Side-chain substitutions in a minibinder directed against a bacterial thioesterase

The target is a bacterial thioesterase with the sequence: MSKIKLSKDQFEVFWEATVRYYELDPQGVMHNANHVAFFDQAITAYFKHVNYDYLSDIEETNKDFHTVQVLVQYNKPLYFDQDIEIGVKVKEIGNSSMTWIMGMFLKETGDLVSSCEAVHVYTDQTTMKPTPITDELKAKLKFN

The starting design is a 67-residue minibinder: GSLFIKSKDVVEMRIFLGYEEDKELKLYSEKSGYKYPIIIRFKNGEEITYDFKKKKDVDDFLEFLKN

Backbone model:
């Protein structure tokens, strides 16, 4: 698998966090699964930035974005009390899918700790089947 | 089952959650027999696949890894 190469200047939207004790494994390094959880949370910063009201969309349309694939690549360990920022951008939007590209960076050094590519599918909550992302929603989710 | 993966040894983790909606996952499943795999790649080039029959089991596994 080709390694994802990212730098901070590729992103305009960032989500920030500080590493806490319960996120670490017995060797004092952030658990691999906690990177996944942080990347998932970072998507909310993008929604806020583009003024997409995720919860209202679900309530009004009964449709939701479901995670269908996550790829994380790990470059450097992350330790207690380190500050990170996660850059978030949309890689592509298909008929019913959207793909996120994200980079987790150490705030102090700018080093890439890990990268994530996540695929979400817009899903009708009644049928649990993929449903088209409308042109209006696509325009809102794409960063201009 | 028991999991004893050191975070430092992992270079990649791929998580599949959308069996019916994902063409790549369907092709993978037809060749391998897995529905909801987690594929973990290590620094030494080795790879482990954990297969789950239900999407909930993947979520439970990821929660287990956080502790």
């Amino acid at each position: 698998m080709s390694k994802i190469k990212l730098s901070k200047d590729q992103f305009e939207v960032f989500w920030e966090a500080t590493v806490r004790y319960y996120e670490l494994d017995p060797q004092g390094v952030m658990h691999n699964a906690n990177h996944v959880a942080f990347f998932d949370q970072a998507i909310t910063a993008y929604f806020k930035h583009v003024n997409y009201d995720y919860l209202s969309d679900i309530e009004e349309t009964n449709k939701d974005f479901h995670t269908v694939q996550v790829l994380v690549q790990y470059n450097k360990p992350l330790y207690f009390d380190q500050d990170i920022e996660i850059g978030v951008k949309v890689k592509e939007i298909g008929n019913s899918s959207m793909t996120w590209i994200m980079g987790m960076f150490l705030k102090e050094t700018g080093d890439l700790v890990s990268s994530c590519e996540a695929v979400h599918v817009y899903t009708d909550q009644t049928t649990m089947k993929p449903t088209p992302i409308t042109d209006e929603l696509k325009a809102k989710l794409k960063f201009n | 089952g028991s999991l004893f993966i050191k975070s430092k040894d992992v270079v990649e983790m791929r998580i599949f959650l959308g069996y019916e909606e994902d063409k790549e996952l369907k092709l993978y499943s037809e060749k391998s027999g897995y529905k909801y795999p987690i594929i973990i790649r290590f620094k030494n080039g080795e790879e482990i696949t954990y297969d789950f029959k239900k999407k909930k089991d993947v979520d439970d596994f990821l929660e287990f890894l956080k502790n």

All structures and binding effects described here are computed rather than measured, and may be mistaken.

Carrying R14→A and L17→I, the modelled complex appears far less stable than that of the starting design, which remains the template for further substitutions. Originally, binder R14 hydrogen-bonds to target Q69 and rests on L71, while binder L17 lies against target T67 and V68 and pairs with the V68 backbone. The variant cannot be placed reliably on the target, and neither substitution can be blamed alone.

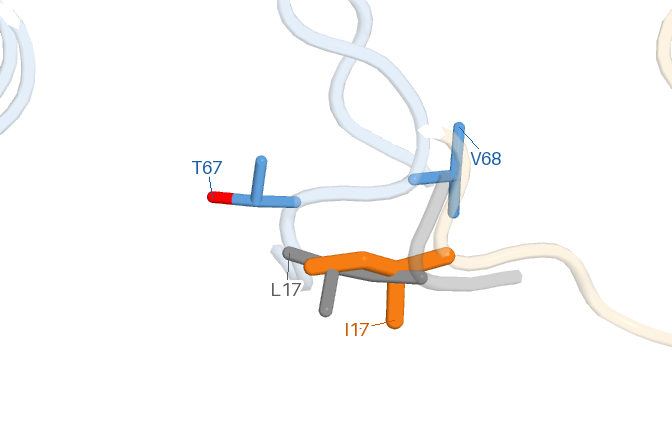
L17→I beside target T67 and V68, with the old side chain gray, the new one orange and target residues blue. These views use one predicted model apiece and draw its polar contacts as dashes; the description keeps to bonds found in a majority of the models.

If V11→K is introduced, binding is predicted to stay about the same, and the template is kept. Both valine and lysine, in the binder's first strand, form a backbone hydrogen bond with target Y74. A contact made through the main chain plausibly depends little on the side chain.

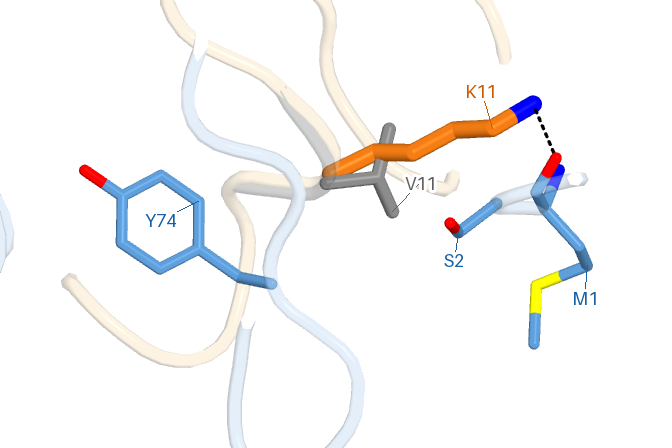
V11→K with target M1, S2 and Y74.

The expected effect of F16→E with R41→E is much weaker binding, so the pair is discarded. In the template, F16 on the first strand leans on target Q69, and R41 on the fourth only grazes target M1. No dependable bound arrangement emerges for the variant. The added negative charge may disturb the fold or the interface, but the two effects are not separated.

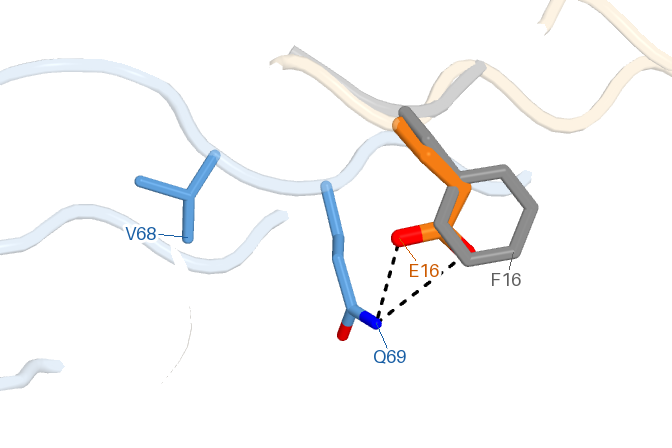
F16→E with target V68 and Q69.

Against the template, the S7→L variant ties on predicted affinity and is not adopted. This loop serine hydrogen-bonds to target D25 and touches V29. Leucine gives up the bonds to D25 and lies against target V29 and N32, while binder K8, V10 and M13 lose some packing. Its larger nonpolar surface may offset these losses.

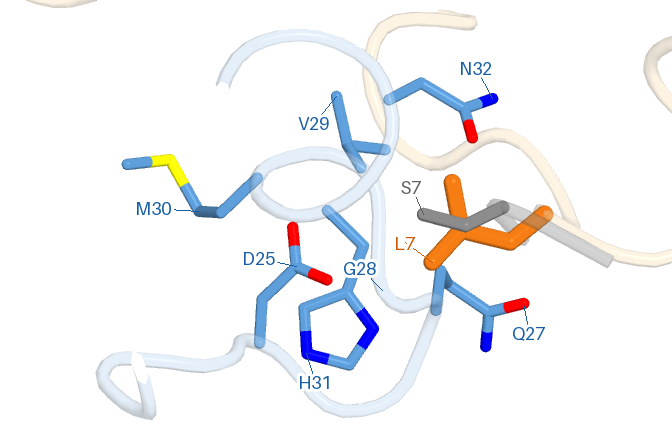
S7→L with target residues including D25, V29 and N32.

With E12→A, the modelled association seems to hold, and the template is unchanged. The first-strand glutamate contacts target M1, L71 and Q73 and hydrogen-bonds to Q73, whereas alanine reaches only M1. The glutamate's additional contacts therefore seem dispensable.

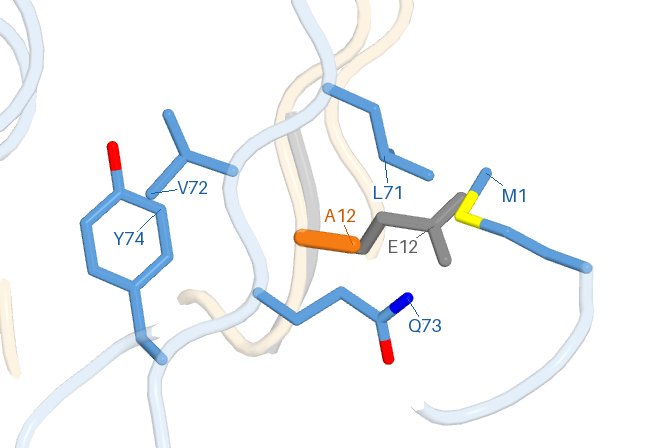
E12→A with target residues including M1, L71 and Q73.

The F16→V variant is predicted to bind about as well as the template, which is retained. Where phenylalanine rests on target Q69, valine only brushes V68 and Q69, and binder I15 loses its packing against target V70. Loss of the ring alone is thus unlikely to explain the earlier result for F16→E with R41→E.

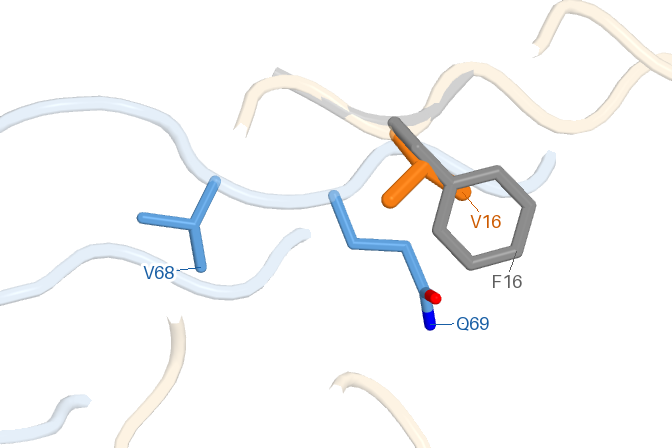
F16→V with target V68 and Q69.

Carrying K8→N and K26→Y, the computed complex appears more stable, and this variant becomes the template. At loop position 8, lysine's contact with target V29 gives way to a glancing one between asparagine and target P77. On the third strand, K26 has no lasting partner, but tyrosine settles against target P130, which binder E21 no longer touches. Binder S7 gains a backbone hydrogen bond to target N32, binder E24 a hydrogen bond to target S96, and binder L25 contact with target S97. Aromatic rings often sit well against proline, which may contribute, although this step isolates neither substitution.

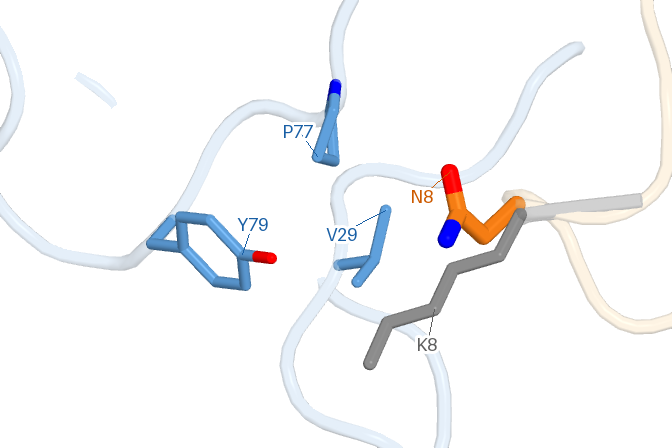
K8→N with target V29, P77 and Y79.

If S7→K and L62→I are introduced together, binding is expected to weaken, so neither is kept. Lysine exchanges the serine's hydrogen bonds to target D25 and N32 for a salt bridge with D25 and a hydrogen bond to Q27. In the binder's helix, isoleucine scarcely reaches target A33, against which leucine sits. Either change may be responsible, and a new salt bridge evidently does not guarantee a gain.

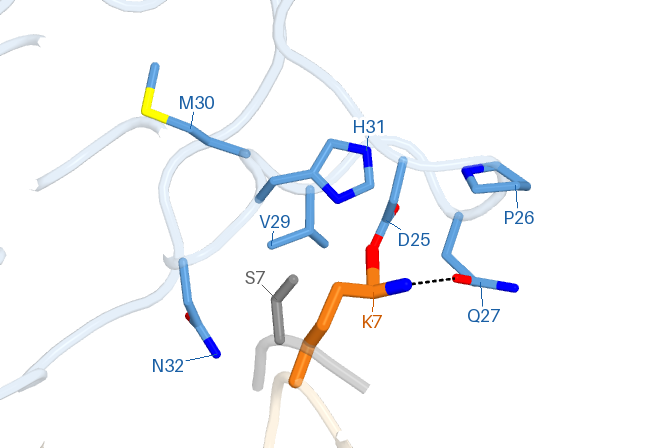
S7→K with target residues including D25, Q27 and N32.

The predicted effect of M13→A is that binding gets much weaker, and the substitution is rejected. The first-strand methionine fits against target N32 and Y74 while its backbone pairs with V72. With alanine, no convincing complex is obtained. Since alanine could still make the backbone bond, the long hydrophobic side chain probably anchors the strand or supports the binder's fold.

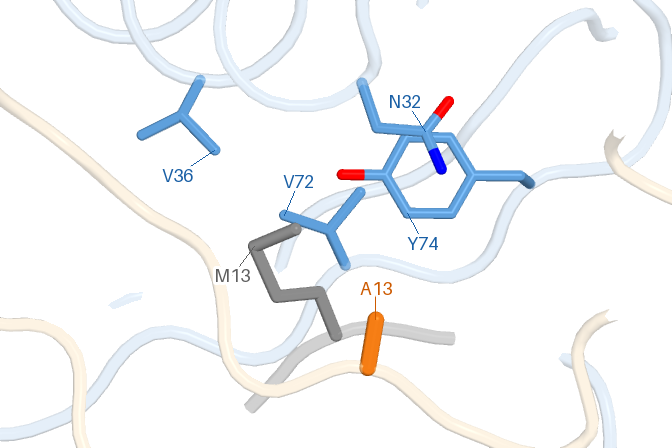
M13→A with target N32, V36, V72 and Y74.

Against the template, the variant combining S7→K and L27→P loses on computed affinity and is set aside. Here lysine keeps only the contact with target V29, without the serine's hydrogen bonds. On the third strand, L27 lies against target H66 and V121, whereas proline makes no sustained contact. Binder G18 also loses its backbone bond to target V68.

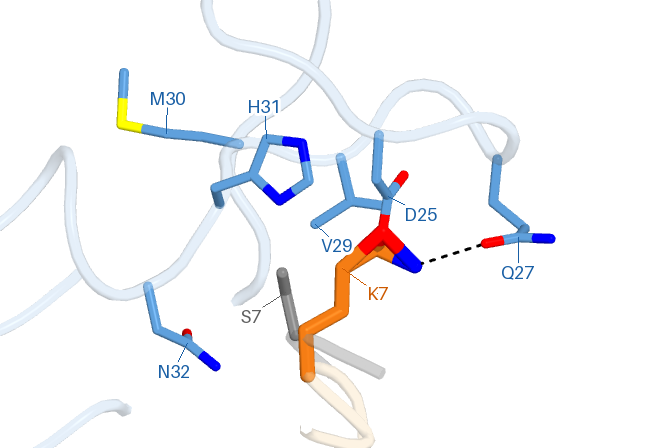
S7→K with target residues including D25, V29 and N32.

With L27→P alone, the predicted association deteriorates, so the template stands and proline is sufficient for a loss. It leaves target H66 and V121 and only skims Q69. Binder E24, L25 and Y26 lose their respective contacts with target S96, S97 and P130. Proline has a constrained backbone and no amide hydrogen, and may distort the strand as well as removing leucine's packing.

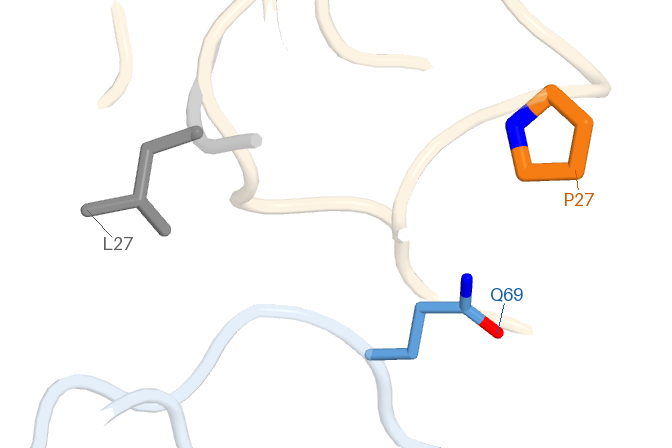
L27→P near target Q69, with the old binder superimposed on the new pose.

The K56→S variant is expected to bind about as avidly as the template and is not carried forward. Neither residue at this helix position maintains contact with the target, consistent with a neutral result.

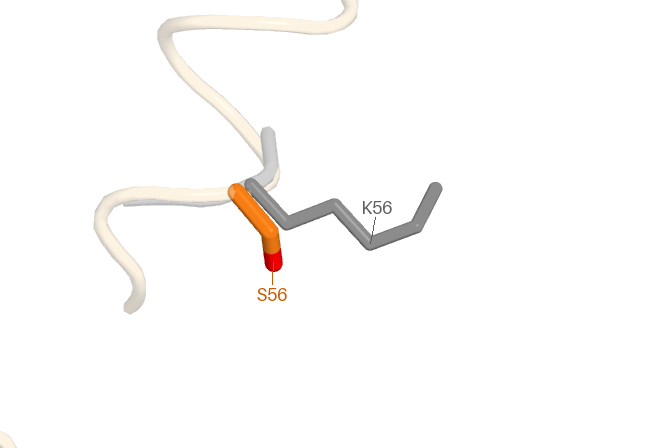
K56→S, with no target residue near enough to draw.

Carrying Y34→K, the modelled complex appears as stable as that of the template, which stays in place. Neither side chain at this loop position engages the target steadily. Binder L25 loses contact with target S97, apparently at little cost.

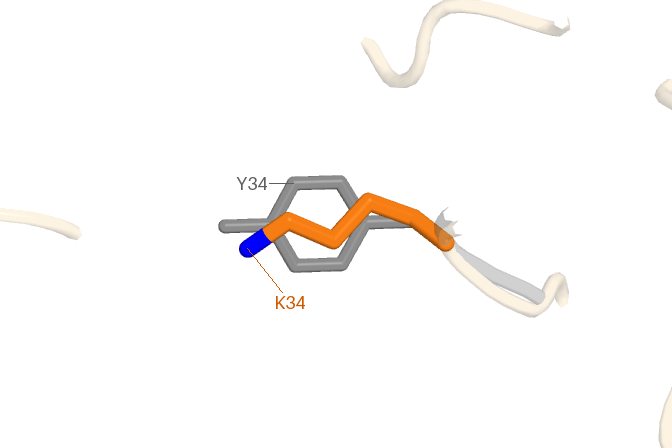
Y34→K, with no target residue within drawing range.

If E24→I is introduced, predicted binding stays about the same, and glutamate is retained. Both residues touch target P130 from the third strand, but isoleucine lacks the hydrogen bond to target S96. That bond seems inessential, as do the contacts of binder S7 with target V29 and binder L25 with target S97, which also lapse.

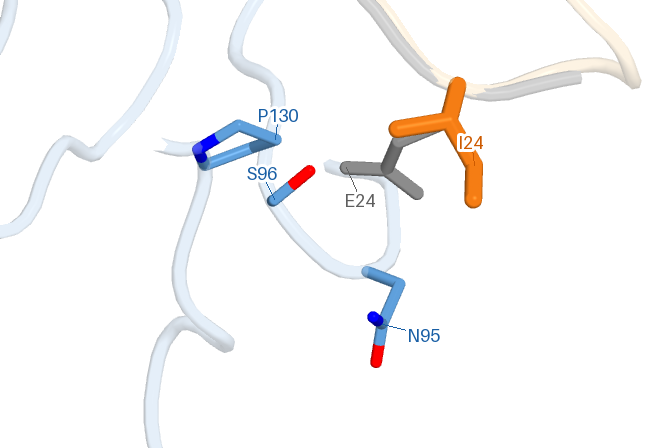
E24→I with target N95, S96 and P130.

The computed effect of P37→K is stronger binding, and this variant becomes the template. Neither proline nor lysine at this fourth-strand position makes a persistent target contact, so the contacts do not explain the gain. Removing a proline may allow a more regular strand.

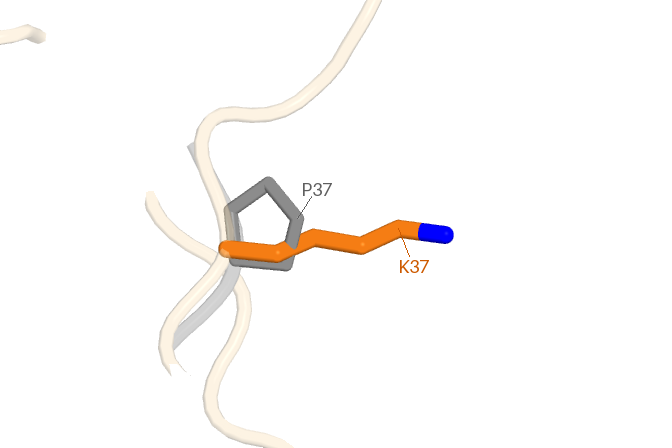
P37→K, with no target residue close enough to show.

Against this template, the L27→P variant loses on predicted affinity and is dropped. Leucine's contacts with target H66 and V121 again disappear, along with the backbone bond between binder G18 and target V68. A regained contact between binder M13 and target N32 does not compensate.

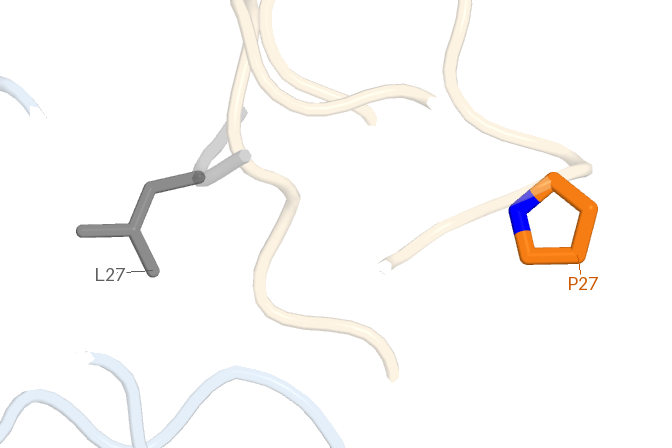
L27→P, with the old binder overlaid on the new pose and no target residue near enough to draw.

The best design combines K8→N, K26→Y and P37→K and is predicted to bind far better than the starting design: GSLFIKSNDVVEMRIFLGYEEDKELYLYSEKSGYKYKIIIRFKNGEEITYDFKKKKDVDDFLEFLKN

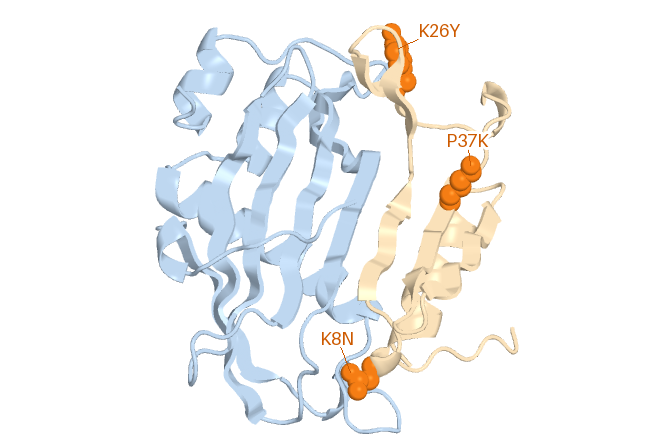
The whole final complex, with the target pale blue, the binder pale orange and side chains that differ from the start as orange spheres.

The predictions favor a binder that pairs its backbone with the target strand running from V68 to Y74, through binder positions 11, 13, 15, 17 and 18. Along this stretch, the long hydrophobic M13 is strongly preferred to alanine. Binder I15 supplies nonpolar contact with target V36 and V70, and binder L17 with target T67 and V68, although neither is varied alone. Positions 11, 12 and 16 accept lysine, alanine and valine, respectively.

A second patch places hydrophobic binder L25 and L27 against the target surface around H66, V119 and V121, with aromatic binder Y26 on target P130. Elsewhere, binder L62, L65 and K66 meet the target helix around A33, and binder position 7 accepts serine or leucine beside target V29. Away from the interface, lysine is favored over proline at position 37. The predictions argue against truncating M13 or placing proline at 27. They also disfavor R14→A with L17→I, F16→E with R41→E, and S7→K with L62→I, though only as pairs.